# Side-chain edits to an antibody Fv against a Planctomycetaceae carboxypeptidase regulatory-like domain

The binder covers a patch of largely nonpolar strand residues, bordered by loops rich in acidic side chains, on a carboxypeptidase regulatory-like domain-containing protein from Planctomycetaceae. All structures and binding outcomes here are computed; none is measured.

Target sequence: MNRRSFNLVSLFNLFIFTLAGCTGATEPKLPELIPAMGTVSVDDKPAAGVTVRFVPKTGTPGNGSSAVTDEKGSFVLNYINGAAGIPPGAYDVTFSKFEMPDGSAVSQDIQPESVGAKQVIPNQYTNVPSGKEANVSAESDFFEFKL

Starting heavy-chain and light-chain variable domains: VH: QVQLQQSDAELVKPGASVKISCKASGYKTTNSKSHWAKQKPEQGLEWIGYIELNKGETKYNEKFKGKATLTADKSSSTAYMQLNSLTSEDSAVYFCKRGWISHWGQGTTLTVSS VL: DIQMTQSPASLSVSVGETVTITCRASENIDILLAWYQQKQGKSPQLLVYAVILRRDGVPSRFSGSGSGTQYSLKINSLQSEDFGSYYCQHIDSDPITFGGGTRLEIK

Co-folded model of the target and the binder:
Amino acid sequence: MNRRSFNLVSLFNLFIFTLAGCTGATEPKLPELIPAMGTVSVDDKPAAGVTVRFVPKTGTPGNGSSAVTDEKGSFVLNYINGAAGIPPGAYDVTFSKFEMPDGSAVSQDIQPESVGAKQVIPNQYTNVPSGKEANVSAESDFFEFKL
Amino acid sequence: QVQLQQSDAELVKPGASVKISCKASGYKTTNSKSHWAKQKPEQGLEWIGYIELNKGETKYNEKFKGKATLTADKSSSTAYMQLNSLTSEDSAVYFCKRGWISHWGQGTTLTVSS
Amino acid sequence: DIQMTQSPASLSVSVGETVTITCRASENIDILLAWYQQKQGKSPQLLVYAVILRRDGVPSRFSGSGSGTQYSLKINSLQSEDFGSYYCQHIDSDPITFGGGTRLEIK
Repeated sequence: MNRRSFNLVSLFNLFIFTLAGCTGATEPKLPELIPAMGTVSVDDKPAAGVTVRFVPKTGTPGNGSSAVTDEKGSFVLNYINGAAGIPPGAYDVTFSKFEMPDGSAVSQDIQPESVGAKQVIPNQYTNVPSGKEANVSAESDFFEFKL
Repeated sequence: QVQLQQSDAELVKPGASVKISCKASGYKTTNSKSHWAKQKPEQGLEWIGYIELNKGETKYNEKFKGKATLTADKSSSTAYMQLNSLTSEDSAVYFCKRGWISHWGQGTTLTVSS
Repeated sequence: DIQMTQSPASLSVSVGETVTITCRASENIDILLAWYQQKQGKSPQLLVYAVILRRDGVPSRFSGSGSGTQYSLKINSLQSEDFGSYYCQHIDSDPITFGGGTRLEIK
């Protein structure tokens, strides 16, 4: 387990949304992005390969972000345009990990059920409301999630 | 947008105590940790500990247990560090910071002079 | 406790040179590493977090790398404003610790 960090090519999920109104309104300027990191554990053990999604609550700008945890259960979030950080505000946080029967990972481009994969994260944490939240700010930028 | 304002420099005698403050202004920060670090002249940074402002929960570097006491007033978003039984080894700049990478305070210079 | 060993302690270089600063952690810290720049008389400022991610506004001549226990900060085509001190930091466990620092001086 000696190599990681920038090897996490799945640190980004880019969803480009075109904001189009009837009048062609310009997209509002986002506030300064906050570097946000954290950890995930399940039953007090680091949980690797978990997809962590930050879903904006009402009043939080932007479309959220997601990342996949590394071998120490660590994750870092980037904004959807690839910029480091996410908008400050409140987020619901969900967790998902699908495994093949032999314990191997499932490609992110494949519907897990089509290849016999199963969700290994307790269902209460996989969708909003999950009971897990993050308030992102310059003073609150690191989140420990214990599932 | 968040500014951390630390109390002014202190010149004190050995054996005294001092209380350094760190106040956040700007948007609300009541659920953050206030970390503290020591930097002696031309030396590196040394972590002292943190206090979580909302619950008052503390964690200390073992080296500073008994030397530093961390407290907070969440209504004013202010953290405090009291340093006891001062010696010349306590002469340093002391910084507060909030969160992992939040703004650092401007530093408070403490000079302990016999 | 996790110890951070940073090298070199000081370096005298000219504008336009490329500099590499290294940190070794006493145990695996994954992505839980940050780099700070400190100008004399000023507070530390974040440059890079999660090993490789530059804070918004940090020039691309700064790059972080590494994994496991070995990490580096590289400064390409060094500019006059880059002189100062540099520190690595981990937050994998309590206590958080810093590297001993690297003083970067103009030759």

Residues are numbered sequentially along each chain, and those without a chain label belong to the target.

## Variant 1

Serine in place of heavy-chain Thr29, with proline in place of light-chain Ser93, is predicted to be favorable for binding. The proline rests on Phe142 and Glu144, where the old serine made no lasting contact, while the new serine only grazes Glu139, which the threonine lay against. The added nonpolar contact may help, but the binder also shifts and light-chain Asp92 loses its salt bridge to Lys72. Both edits are carried forward.

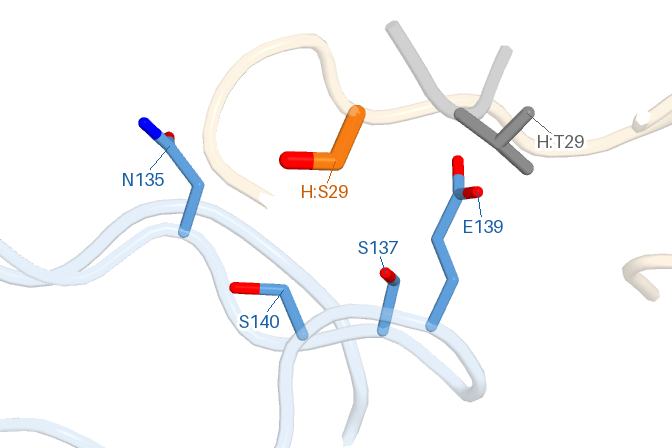
Serine in place of heavy-chain Thr29 near Glu139 and Ser140, with the old side chain gray, the new one orange and target residues blue. Throughout, dashed lines are the polar contacts of just the one model drawn; the text goes by what most predictions agree on, which may be fewer bonds.

## Variant 2

With leucine in place of heavy-chain Asn31 and histidine in place of heavy-chain Ile101, the target is predicted to be engaged worse than by the best design so far. No reliable binding arrangement emerges. Asn31 had no stable contact, whereas Ile101 lay against Pro35, Met37 and Asp141, so a polar ring may suit that partly greasy site poorly. Neither edit is kept.

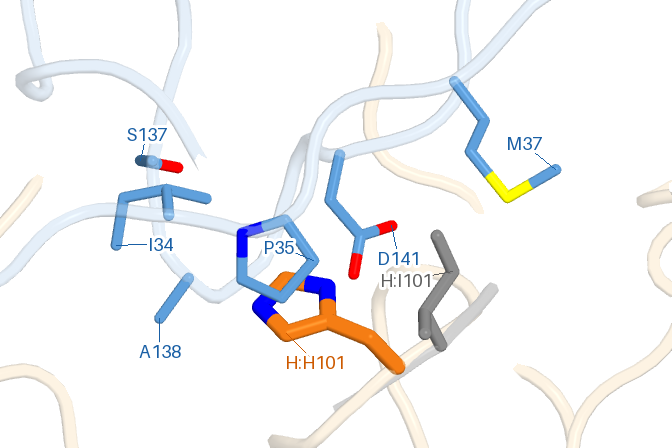
Histidine in place of heavy-chain Ile101, overlaid on the earlier design's pose beside Pro35, Met37 and Asp141.

## Variant 3

Phenylalanine in place of heavy-chain Ile101 makes a predicted tighter binder than the best design so far. It keeps the same neighbors, Pro35, Met37 and Asp141, and the backbone hydrogen bond to Asp141. The larger nonpolar ring plausibly fills the site better, even though heavy-chain Ser102 loses its hydrogen bond to Asp141. The edit is retained.

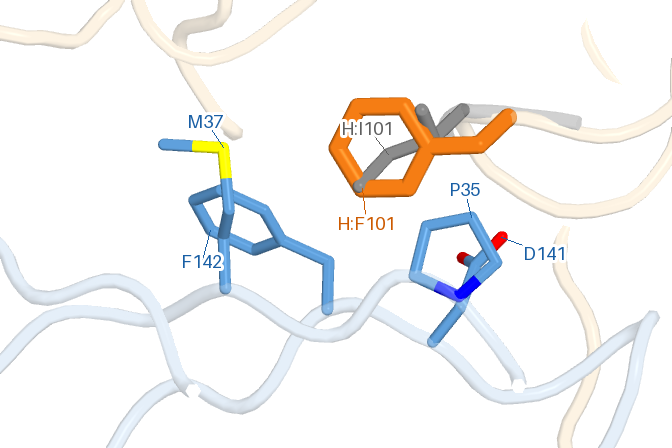
Phenylalanine in place of heavy-chain Ile101, with Pro35, Met37, Asp141 and Phe142.

## Variant 4

Tyrosine in place of heavy-chain Trp100, aspartate in place of light-chain Asn28 and proline in place of light-chain Tyr49 together appear to impair modelled binding. The new tyrosine preserves the contacts with Asp141 and Phe142, but the aspartate gives up a hydrogen bond to Glu71, and the proline no longer reaches Met37 or Val76. Uncovering those nonpolar residues is one possible cause. All three edits are dropped.

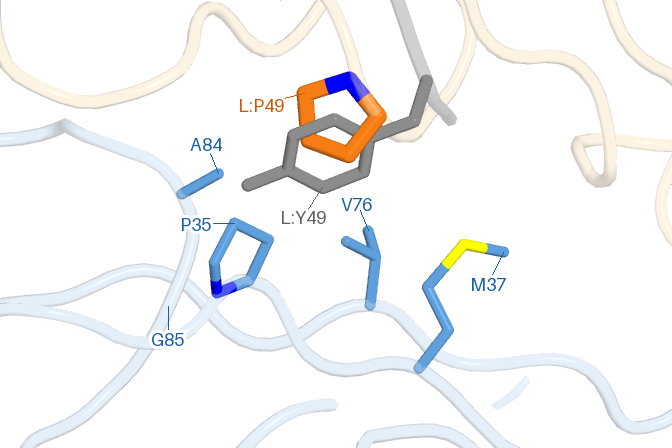
Proline in place of light-chain Tyr49, with Pro35, Met37, Val76 and Ala84.

## Variant 5

Valine in place of heavy-chain Ser32, with glycine in place of light-chain Asp30, is favorable for predicted binding. Valine sits against Glu139 as serine did. The aspartate hydrogen-bonded to the backbone of Glu71 and Lys72 but held its negative charge near Asp70 and Glu71; glycine scarcely meets this loop. Relief of repulsion may outweigh the lost bonds. Both edits are carried forward.

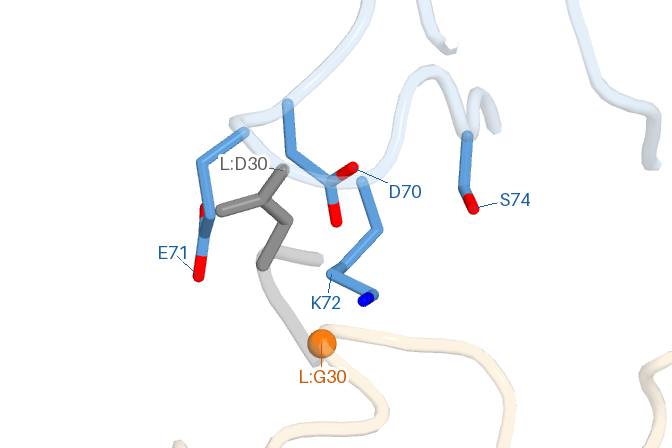
Glycine in place of light-chain Asp30, beside Asp70, Glu71 and Lys72.

## Variant 6

With lysine in place of heavy-chain Glu52 and leucine in place of heavy-chain Trp100, the target is predicted to be engaged better than by the best design so far. Neither residue at position 52 holds a contact, and leucine repeats tryptophan's contact with Phe142 and backbone bond to Asp141. The contacts leave the gain unexplained, although the charge reversal could suit an acidic target. Both edits are kept.

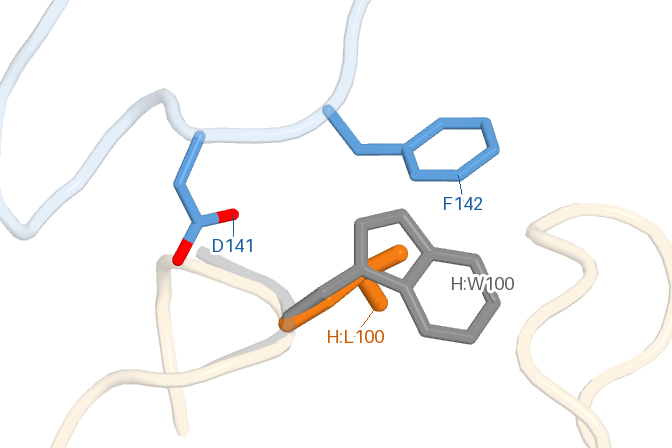
Leucine in place of heavy-chain Trp100, with Asp141 and Phe142.

## Variant 7

Aspartate in place of heavy-chain Asn31, with valine in place of light-chain Leu53, leaves the binder neither clearly tighter nor looser than the best design so far in the prediction. Position 31 only brushes Ser140 either way. The shorter valine leaves Val76 and hardly reaches Ala84, suggesting some tolerance at this edge. Neither edit is adopted.

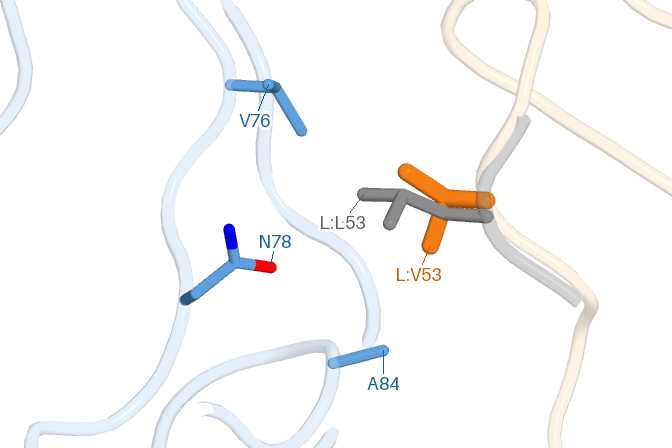
Valine in place of light-chain Leu53, near Val76, Asn78 and Ala84.

## Variant 8

Phenylalanine in place of both light-chain Asn28 and light-chain Arg55 appears to impair computed binding. The first ring lies against Lys72, as asparagine did, and the second settles on Pro35, which arginine only skimmed. These contacts do not account for the decline. Both edits are discarded.

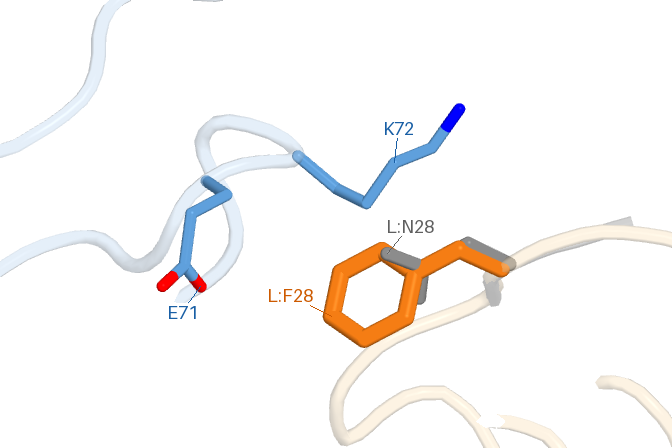
Phenylalanine in place of light-chain Asn28, beside Glu71 and Lys72.

## Variant 9

Phenylalanine in place of light-chain Tyr49 is predicted to be unfavorable for binding. Only a hydroxyl is removed, yet this framework residue keeps Pro35 while losing Met37 and Val76, the same residues that proline lost. Heavy-chain Ser102 also loses its bond to the Ala138 backbone. The full tyrosine seems necessary to span the nonpolar patch, and it stays.

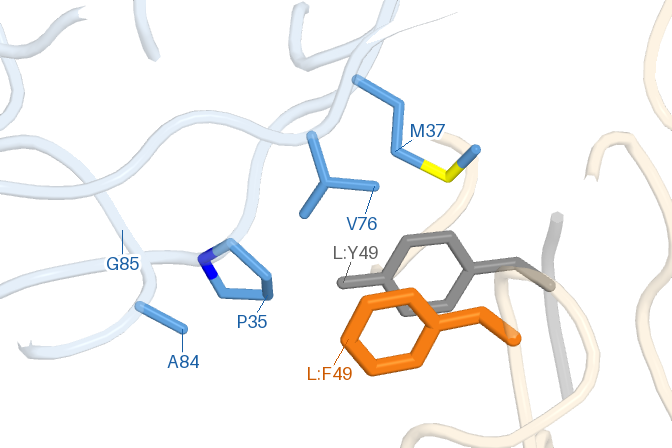
Phenylalanine in place of light-chain Tyr49, with Pro35, Met37, Val76 and Gly85.

## Variant 10

With glutamine in place of heavy-chain Leu100 and aspartate in place of light-chain Ile91, the target is predicted to be engaged far worse than by the best design so far. Glutamine retains leucine's contacts, but aspartate abandons Met37 and Phe142, which the isoleucine covered. Polar groups probably fit this hydrophobic center badly, particularly a carboxylate that is costly to strip of water. Neither edit is kept.

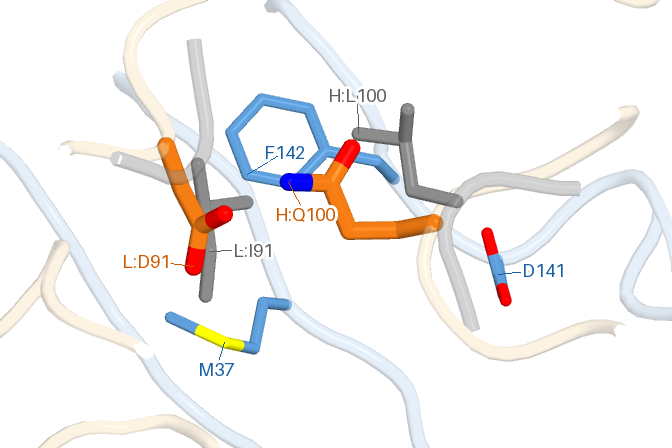
Glutamine in place of heavy-chain Leu100 and aspartate in place of light-chain Ile91, with Met37, Asp141 and Phe142.

## Variant 11

Threonine in place of heavy-chain Lys28 makes the binder neither appreciably tighter nor looser in the model than the best design so far. Both side chains merely graze Glu139, so the lysine's charge seems to contribute little. The edit is not adopted.

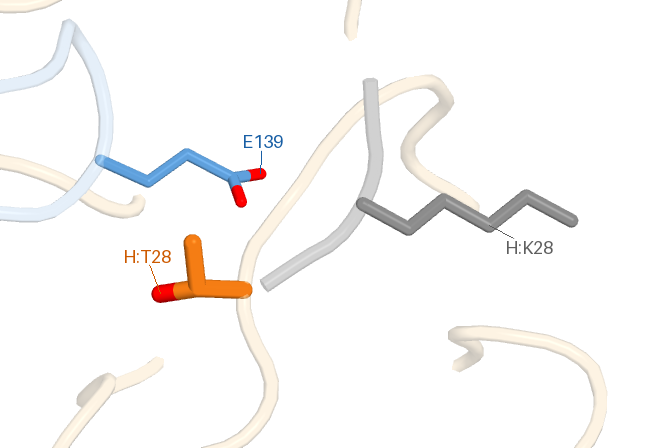
Threonine in place of heavy-chain Lys28 near Glu139, with the old binder overlaid on the new pose.

## Variant 12

Histidine in place of light-chain Asp94, tyrosine in place of light-chain Pro95 and phenylalanine in place of light-chain Ile96 together appear to improve predicted binding. The aspartate faced the like charge of Glu144, whereas histidine lies against it and forms a hydrogen bond. This is the likeliest explanation, although positions 95 and 96, without stable target contacts before or after, could reshape the loop. Heavy-chain Phe101 also gains Ala36. All three edits are carried forward.

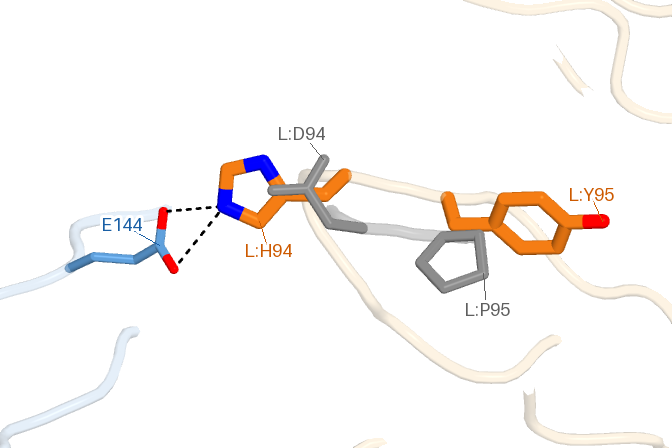
Histidine in place of light-chain Asp94 and tyrosine in place of light-chain Pro95, with Glu144.

## Variant 13

Phenylalanine in place of heavy-chain Leu100, tryptophan in place of light-chain Gly30 and tyrosine in place of light-chain Arg55 are jointly unfavorable for predicted binding. Position 100 keeps its partners, the tyrosine settles on Pro35, and the tryptophan presses against Asp70, Glu71 and Lys72, where glycine left room. Bulk may be ill suited to that charged loop, and heavy-chain Phe101 loses Ala36. The edits are dropped.

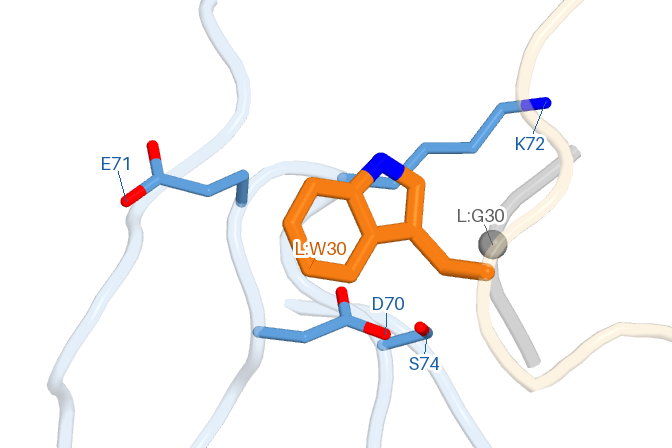
Tryptophan in place of light-chain Gly30, beside Asp70, Glu71 and Lys72.

## Variant 14

With tyrosine in place of heavy-chain Phe101 and proline in place of heavy-chain Ser102, the target is predicted to be engaged far worse than by the best design so far. The tyrosine hydrogen-bonds to Glu32 but leaves Ala36 and Met37. Proline forfeits serine's bond to the Ala138 backbone, and heavy-chain Leu100 slips off Phe142. The new polar bond apparently cannot compensate for the disturbed loop. Both edits are discarded.

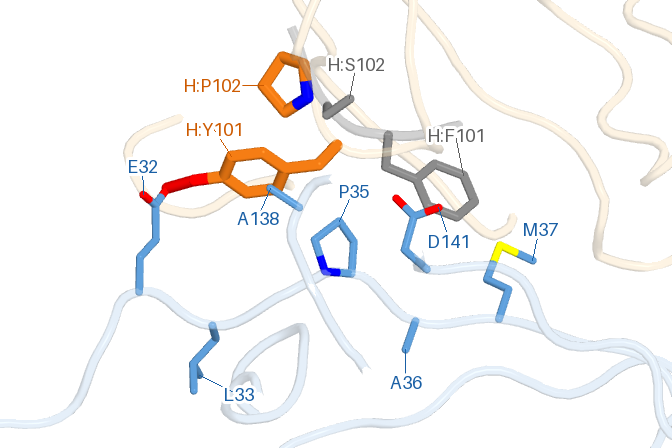
Tyrosine in place of heavy-chain Phe101 and proline in place of heavy-chain Ser102, with Glu32, Pro35, Met37, Ala138 and Asp141.

## Variant 15

Serine in place of heavy-chain Gly99, with tyrosine in place of light-chain Gly30, makes a predicted looser binder than the best design so far. Glycine 99 bonded backbone to backbone with Ala138; serine bonds to Ala138 and Asp141 and touches Glu139, but heavy-chain Ser102 loses its hold on Ala138. The tyrosine meets Asp70, Glu71 and Lys72, as tryptophan did. Either added side chain may crowd the fit, and both glycines stay.

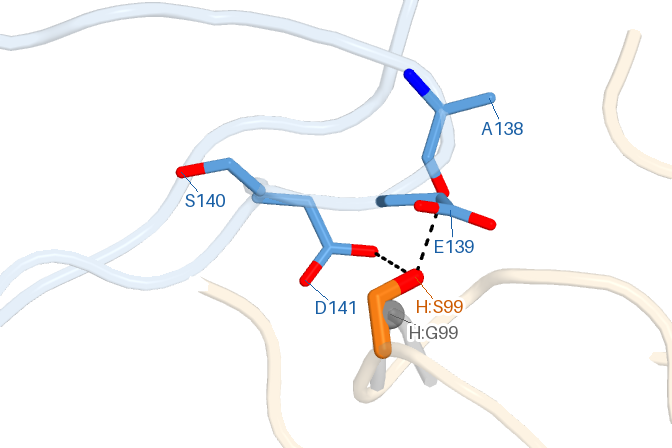
Serine in place of heavy-chain Gly99, with Ala138, Glu139 and Asp141.

## Variant 16

Asparagine in place of both heavy-chain Lys28 and heavy-chain Phe101 appears to impair modelled binding severely. Position 28 loses only a faint contact with Glu139. Asparagine 101 keeps Pro35 and the backbone bond to Asp141 but releases Ala36 and Met37, and heavy-chain Leu100 again leaves Phe142. Since position 28 tolerated threonine, losing the nonpolar ring is the more probable cause. Neither edit is kept.

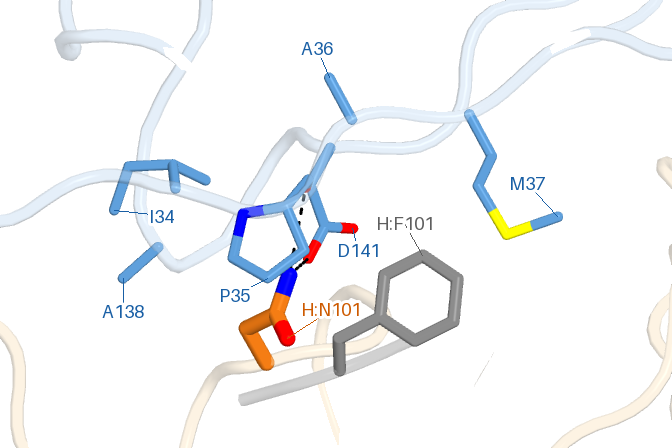
Asparagine in place of heavy-chain Phe101, with Pro35, Ala36, Met37 and Asp141.

## Final design and what the predictions favor

The best design overall is variant 12, which accumulates the edits of variants 1, 3, 5, 6 and 12. It is predicted to bind far better than the starting design, and its interface is modelled with confidence.

Final sequences: VH: QVQLQQSDAELVKPGASVKISCKASGYKSTNVKSHWAKQKPEQGLEWIGYIKLNKGETKYNEKFKGKATLTADKSSSTAYMQLNSLTSEDSAVYFCKRGLFSHWGQGTTLTVSS VL: DIQMTQSPASLSVSVGETVTITCRASENIGILLAWYQQKQGKSPQLLVYAVILRRDGVPSRFSGSGSGTQYSLKINSLQSEDFGSYYCQHIDPHYFTFGGGTRLEIK

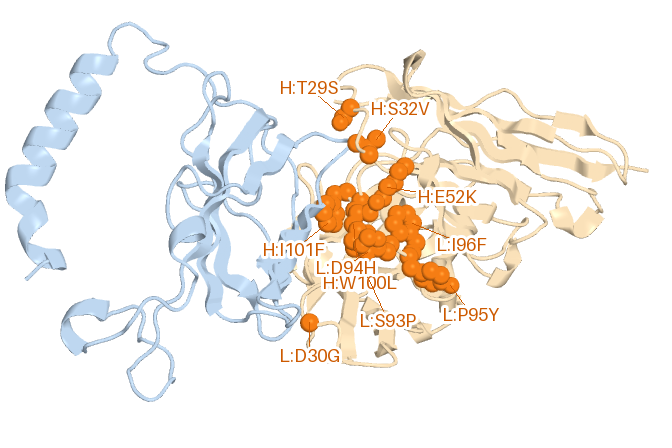
The final complex, with the target pale blue, the binder pale orange and side chains that differ from the start as orange spheres.

The predictions favor hydrophobic cover over Pro35, Met37, Val76 and Phe142. The best-supported choices, each tested alone, are phenylalanine at heavy-chain 101 and tyrosine at light-chain 49. Heavy-chain Leu100 and light-chain Ile31, Leu32, Ala50, Ile91 and Pro93 complete this nonpolar surface.

Around it, the favored design uses heavy-chain Gly99 and Ser102 to hydrogen-bond with the Ala138 backbone, the backbone of heavy-chain 100 and 101 to hold Asp141, and heavy-chain Arg98 to pair with Glu139. Light-chain 30 fares best as glycine beside Asp70 and Glu71, and light-chain 94 as a hydrogen-bonding histidine beside Glu144.

The predictions argue against acidic side chains facing those carboxylates, large rings at light-chain 30, polar groups at heavy-chain 101 or light-chain 91, and edits that break the bonds to Ala138. These cautions are inferences, since most come from variants carrying several edits.